The target is a PE family protein from Allokutzneria, or possibly one domain of it. Its site is a long, mostly helical surface bordered by loops, where nonpolar and aromatic side chains lie among charged ones.

Target sequence: MTAWDDAPPPDTPYQDMRDSLDRVNAQLGQGITYDKVTADWVKKELNEMINIAEKEVQKAAEFYVNTQNINLGKSKAGQAIRAKIVARASDQEGGALRFWVDYHKALITYRNKVASMAQEWERADRNSADNLPGSPR

The starting design is a 93-residue minibinder that lays two helices along this site: NEEFDKELLKEFADFEKYLAKVFKAYMKKIEKIVDKILATKSGKEAMLLIKKLPGVIVEFPHKVIKDIEKFIKKAEKMVKDNEEEEALKAELN

Structure prediction before any mutation:
Amino acid sequence: MTAWDDAPPPDTPYQDMRDSLDRVNAQLGQGITYDKVTADWVKKELNEMINIAEKEVQKAAEFYVNTQNINLGKSKAGQAIRAKIVARASDQEGGALRFWVDYHKALITYRNKVASMAQEWERADRNSADNLPGSPR
Amino acid sequence: NEEFDKELLKEFADFEKYLAKVFKAYMKKIEKIVDKILATKSGKEAMLLIKKLPGVIVEFPHKVIKDIEKFIKKAEKMVKDNEEEEALKAELN
Repeated sequence: MTAWDDAPPPDTPYQDMRDSLDRVNAQLGQGITYDKVTADWVKKELNEMINIAEKEVQKAAEFYVNTQNINLGKSKAGQAIRAKIVARASDQEGGALRFWVDYHKALITYRNKVASMAQEWERADRNSADNLPGSPR
Repeated sequence: NEEFDKELLKEFADFEKYLAKVFKAYMKKIEKIVDKILATKSGKEAMLLIKKLPGVIVEFPHKVIKDIEKFIKKAEKMVKDNEEEEALKAELN
């Protein structure tokens, strides 16, 4: 067995980060409530975060393309190291591009959950207004 | 050249150990913020904590990419220097 055949480290930091975001996203569906003003503010902040993440996806994709051109020679060691660097930049599990794509999707999911809550409150408010004592009969 | 390959592999192994330390430090920061988010019931407080995540989450991939780029430059230079040294030895023989 040679050094370039060794498995990559078992822990990929991007996967640990993704797991943490998944825990937060799961909690958002279970225990946090918002009033309408807070939900509107949260949507605005999330849209800015989504725009940042979109730009980071573009940067990670460009970096991945650039790794295709690295030249570490023709030896087995050079080729193995090149392959590991390409994989760490890639859209494969554990790669930086995969992380940013997944993070961007998680933010969109969160914003959509908040937007759904705001829409439910708007519908409930309209129904309550229609039933208020003193409304024209 | 087996000796050069061993040098290159050692440099990559040292770089991977360095990256593991960097990843661990950033994960500690992220887990601290996540733990606070999971403990809150207030939507306003949760969002204030969530706003801290982009600073850490954006900084971490930027640092990793920059450190990989630095390693790539170092490794490419090592390969180029070795190829020039081998070419010079061929000229002298």

All structures and effects on binding described here come from computation, not experiment. Each candidate makes one change to the binder and is compared with the template, the best design up to that point.

Owing to P54F, in the binder's second helix, the complex is predicted to strengthen greatly. Pro54 touches only the target's Met49, whereas Phe54 also reaches the target's Ile52, Tyr103 and Leu107. The ring probably fills a hydrophobic hollow that proline leaves open, and losing a proline may also steady the helix. This candidate becomes the template.

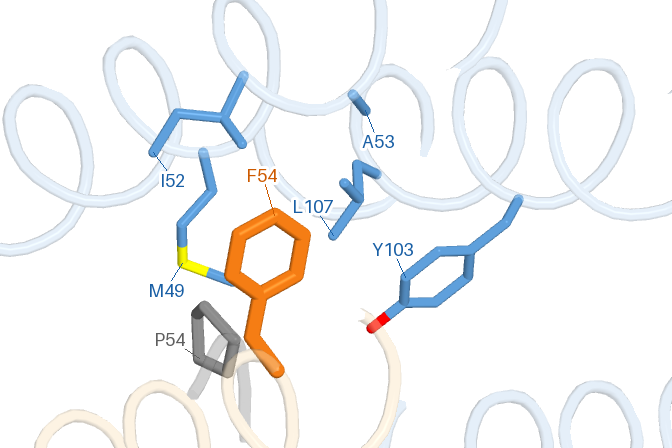
P54F beside target Met49, Ile52, Tyr103 and Leu107, with the old side chain gray, the new one orange and target residues blue. These views use one predicted model apiece and draw its polar contacts as dashes; a bond that most other predictions lack is treated as absent in the text.

The predicted affinity with A46N, in the second helix, is essentially unaltered. Ala46 grazes the target's Leu28 and Ile32, while Asn46 rests on Ile32 and hydrogen-bonds to the target's Tyr110. The new bond may only repay the cost of taking an amide out of water. The template keeps alanine.

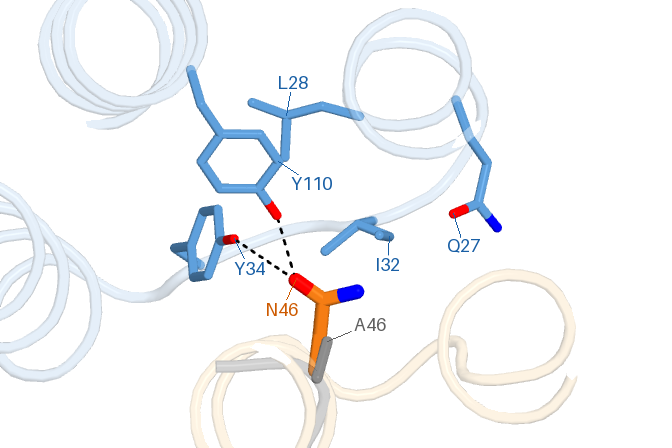
A46N with target Leu28, Ile32 and Tyr110.

Against the template, F12I in the first helix is computed to be far worse. Phe12 lies across the target's Ile81 and Lys84, but Ile12 reaches only Ile81. Both are hydrophobic, so the ring's reach and flat shape are probably what count. Phenylalanine stays.

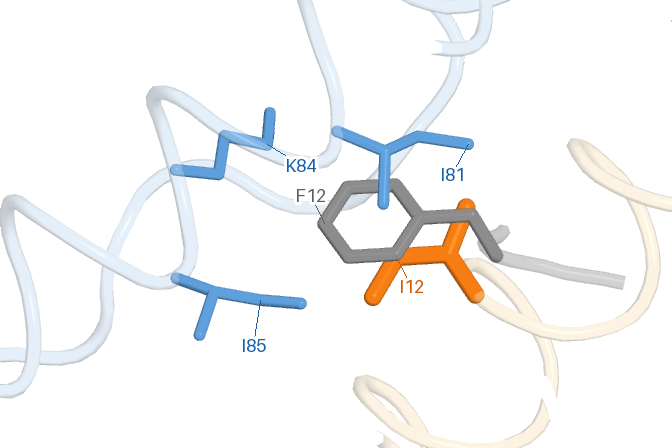
F12I with target Ile81, Lys84 and Ile85.

Introduce L8Q, one turn earlier, and the model gives a steep decline in binding. Leu8 sits against the target's Ile81, whereas Gln8 finds no lasting partner. The binder settles differently, and its Asp5 loses the target's Ser75 and Ala77. A polar amide seems a poor cover for this nonpolar patch, and the change is dropped.

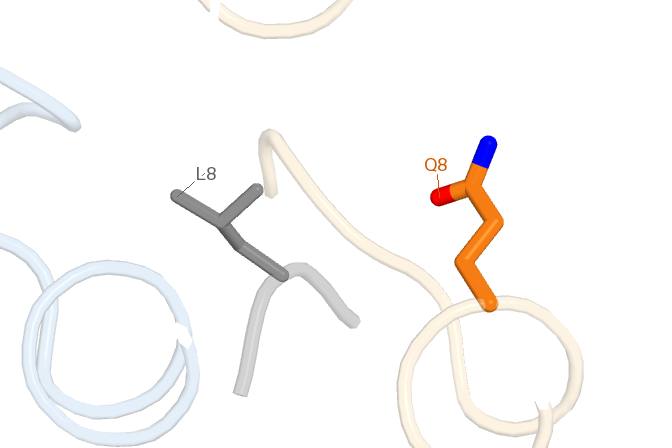
L8Q, with the old binder overlaid on the new pose and no target residue near enough to draw.

The bottom line on L8F is that predicted binding is about the same. Phe8 keeps leucine's contact with the target's Ile81, although the binder moves, trading some contacts elsewhere. Nonpolar character appears to matter more here than exact shape. The template retains leucine.

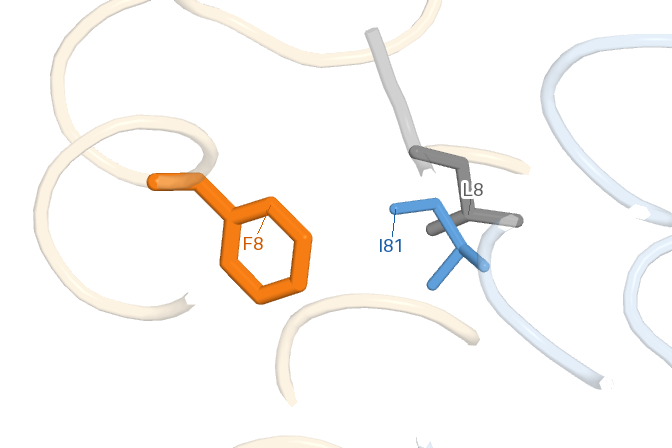
L8F with target Ile81, the old binder overlaid on the new pose.

With F71M, in the second helix, the modelled complex weakens. Phe71 covers the target's Ile81 and Ile85, but Met71 holds neither steadily, and the binder repositions. A flexible chain probably cannot replace the broad, rigid face that the ring offers these isoleucines. Phe71 is kept.

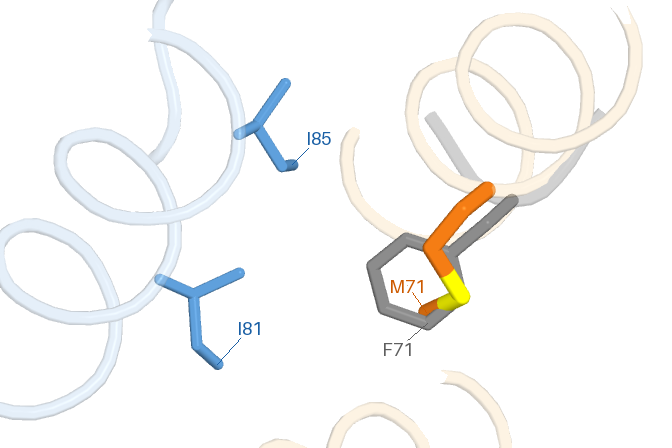
F71M with target Ile81 and Ile85.

The computed affinity with P61W, in the second helix, is improved. Pro61 meets only the target's Trp100, while Trp61 adds the target's Tyr14, Ala96 and Phe99. The indole suits these largely aromatic neighbours, but the gain could also come from freeing the helix of a proline, which lacks a backbone hydrogen-bond donor. The change joins the template.

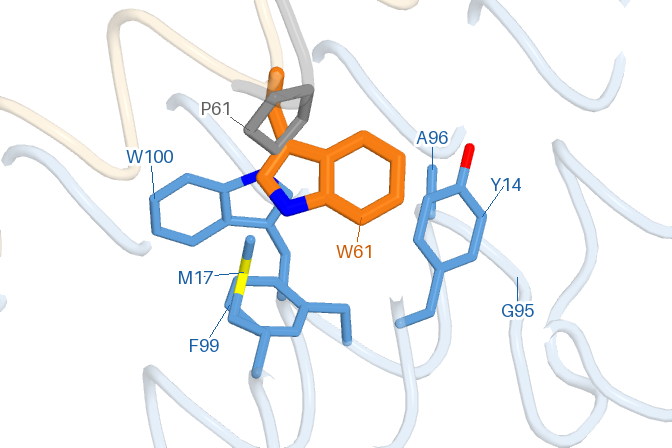
P61W with target Tyr14, Ala96, Phe99 and Trp100.

Compared with the template, A20S in the first helix is predicted to be equivalent. Neither alanine nor serine makes lasting contact with the target, so the added hydroxyl apparently has nothing to act on. It is not adopted.

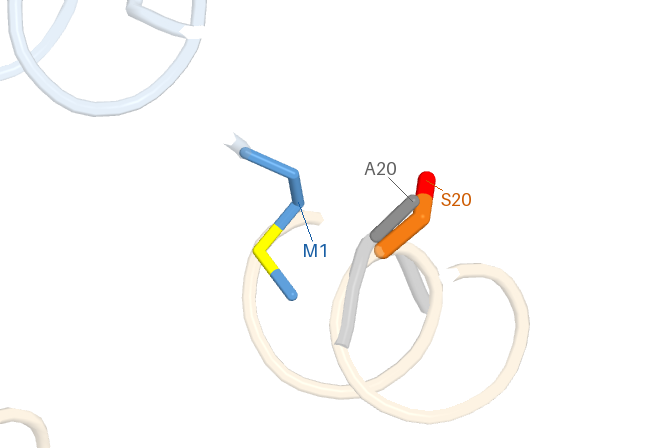
A20S with target Met1.

Introducing L9M in the first helix brings no real shift in modelled binding. Leu9 touches the target's Met1, Trp4, Ala77 and Ile81, and the binder's new methionine keeps only the last two. This suggests that the contacts near the target's N-terminus add little. Leucine remains.

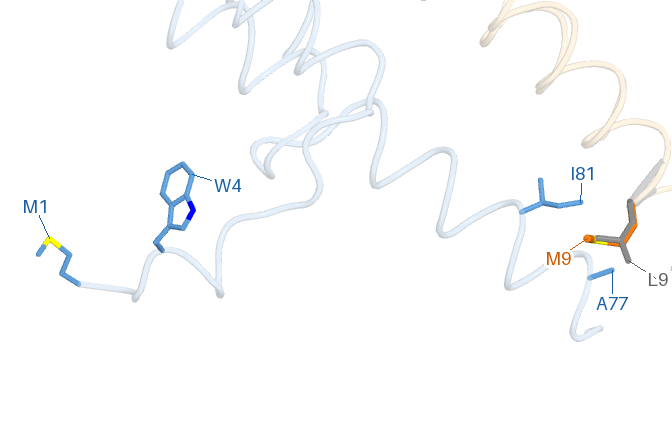
L9M with target Met1, Trp4, Ala77 and Ile81.

For the binder's E45T, in the second helix, the computed verdict is binding unaffected. Neither glutamate nor threonine engages the target steadily, which probably explains why the charge can go unmissed. The template is unchanged.

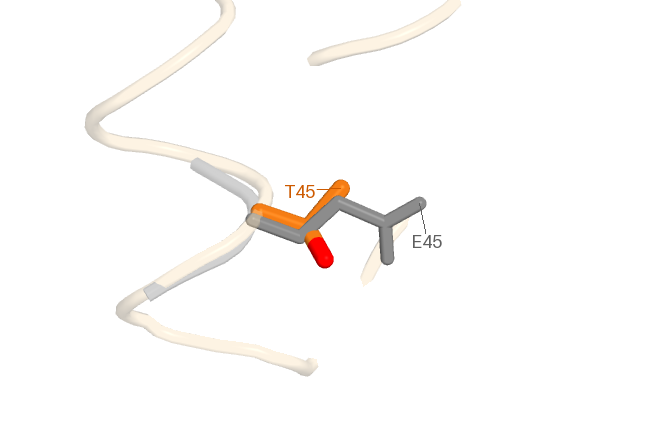
E45T, with no target residue near enough to draw.

With F23S, in the first helix, the complex is predicted to hold much as before. Phe23 lies against the target's Pro13, Tyr14 and Met17, while Ser23 keeps only Pro13. The contacts do not explain why so large a ring can be removed at no evident cost. Phenylalanine stays in the template.

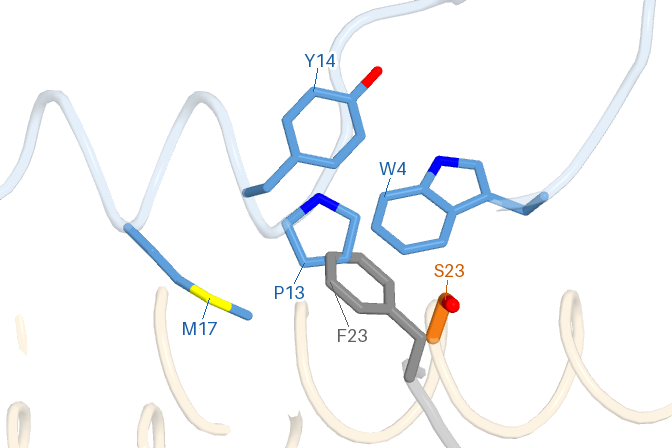
F23S with target Pro13, Tyr14 and Met17.

The expected affinity with E69L, in the second helix, is about level. Glu69 and Leu69 both lean on the target's Phe63. Glutamate's methylene groups may already supply what nonpolar contact is available, and the change is left out.

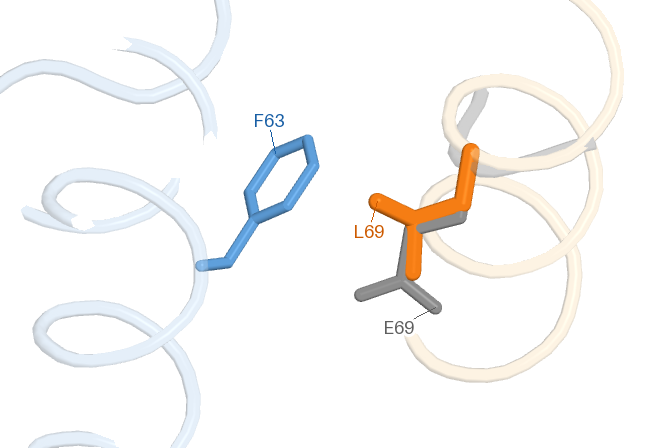
E69L with target Phe63.

Relative to the template, A75M in the second helix is modelled as equivalent. Ala75 only brushes the target's Leu72, whereas Met75 extends to the target's Ile81. The binder's Leu8 loses its own contact with that isoleucine, so one nonpolar partner may simply replace another. Alanine is retained.

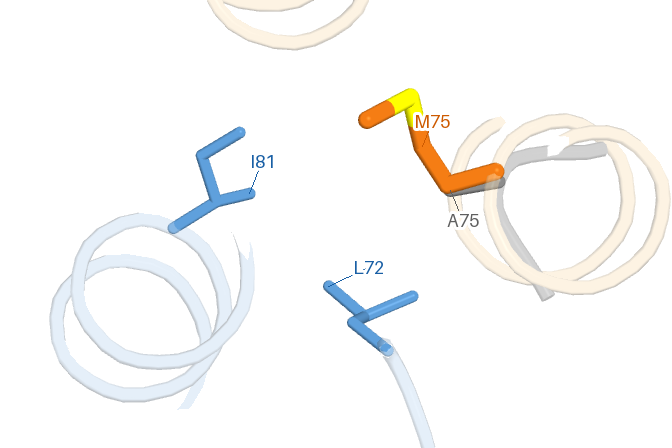
A75M with target Leu72 and Ile81.

Put L19Y into the first helix and predicted binding hardly moves. Leu19 skims the target's Arg88, and Tyr19 settles against it. Aromatic rings can pair well with arginine, but this contact seems to add little, and the template keeps leucine.

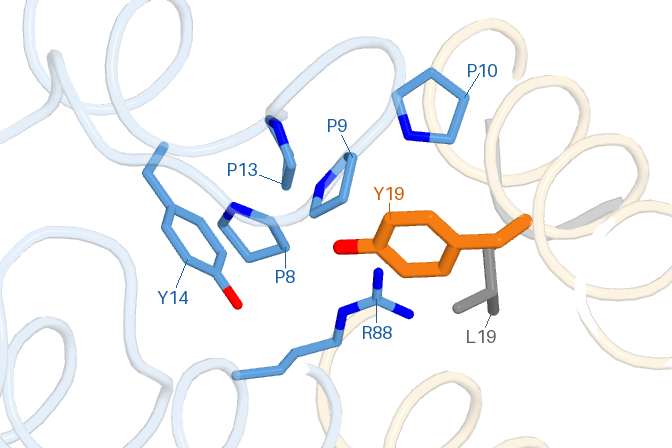
L19Y with target Pro13, Tyr14 and Arg88.

The bottom line on V64D, in the second helix, is improved binding in the model. Val64 scarcely reaches the target's Tyr14. Asp64 hydrogen-bonds to that tyrosine and forms a salt bridge with the target's Arg88, while the binder's Glu16 switches its salt bridge from Arg88 to the target's Lys84. The carboxylate probably succeeds by satisfying polar groups that valine cannot, and both basic residues now have an acidic partner. This candidate becomes the template.

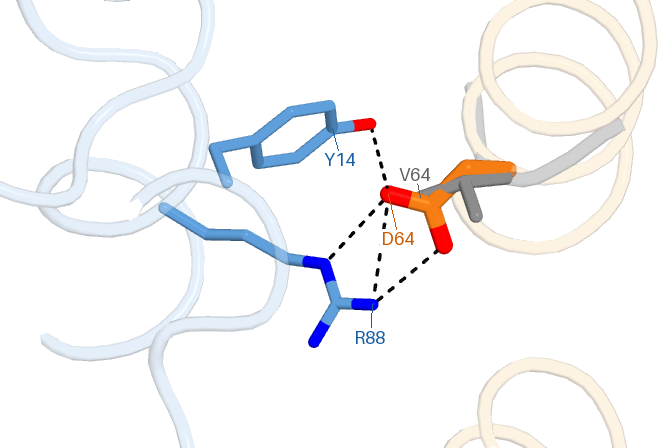
V64D with target Tyr14 and Arg88.

After W61S, the computed complex stays about as strong. In this template, Trp61 spans the target's Tyr14, Lys59, Ala60, Phe63, Ala96 and Trp100 and hydrogen-bonds to its Glu56. Ser61 touches only Trp100, to which it forms a hydrogen bond. The earlier gain may therefore owe more to removing proline than to adding bulk, though serine's new bond or the presence of Asp64 could be compensating. Tryptophan is carried forward.

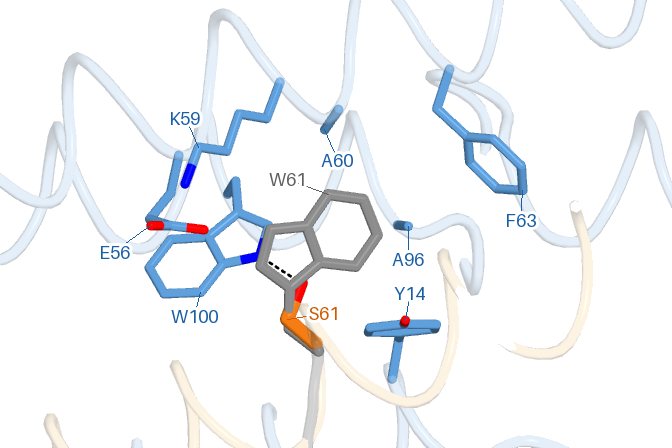
W61S with target Tyr14, Glu56, Lys59, Phe63 and Trp100.

The predicted affinity with L8M is effectively unaltered. Met8 rests on the target's Ile81 as leucine does, although the binder's Phe71 slips off that residue. This fits a position that accepts varied nonpolar side chains but not glutamine. The template keeps leucine.

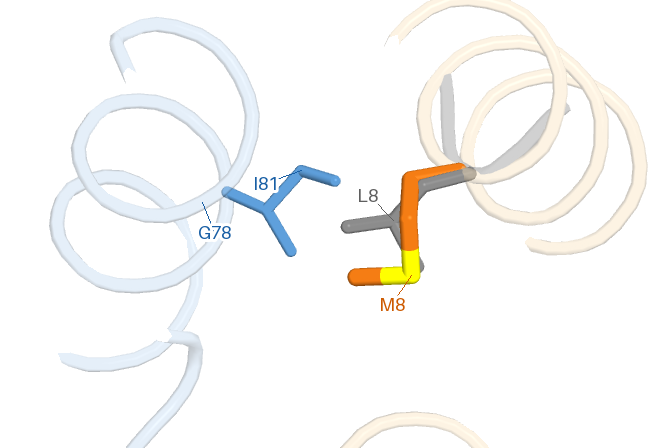
L8M with target Gly78 and Ile81.

The best design overall combines P54F, P61W and V64D. It is predicted to bind far better than the starting design, with a confidently modelled interface.

Final sequence: NEEFDKELLKEFADFEKYLAKVFKAYMKKIEKIVDKILATKSGKEAMLLIKKLFGVIVEFWHKDIKDIEKFIKKAEKMVKDNEEEEALKAELN

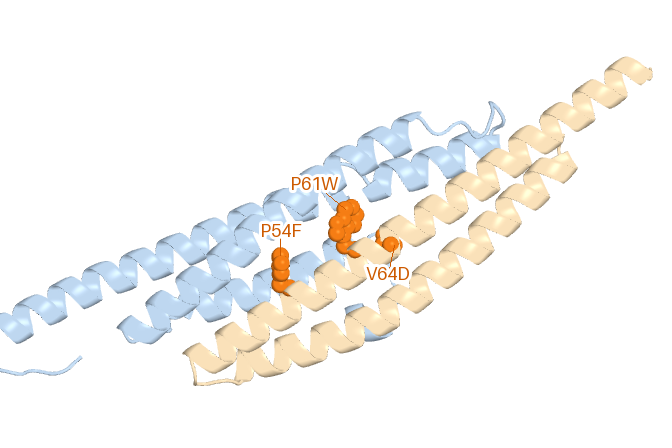
The final complex, with the target pale blue, the binder pale orange and the side chains that differ from the start as orange spheres.

The predictions favor a binder that covers two hydrophobic areas of this target. One, formed by the target's Met49, Ile52, Tyr103 and Leu107, is well served by phenylalanine at binder position 54. The other, around the target's Ile81 and Ile85, calls for aromatic rings at binder positions 12 and 71 and a nonpolar side chain at 8, whether leucine, phenylalanine or methionine. They also favor aspartate at binder position 64, facing the target's Tyr14 and Arg88. Binder position 61 does better with tryptophan than proline, yet accepts serine in the final design.

The choices to avoid, by these predictions, are proline at binder positions 54 and 61, glutamine at 8, isoleucine at 12 and methionine at 71. Binder positions 9, 19, 20, 23, 45, 46, 69 and 75 tolerate the changes tried without benefiting, so an extra contact is not in itself a reason to expect tighter binding.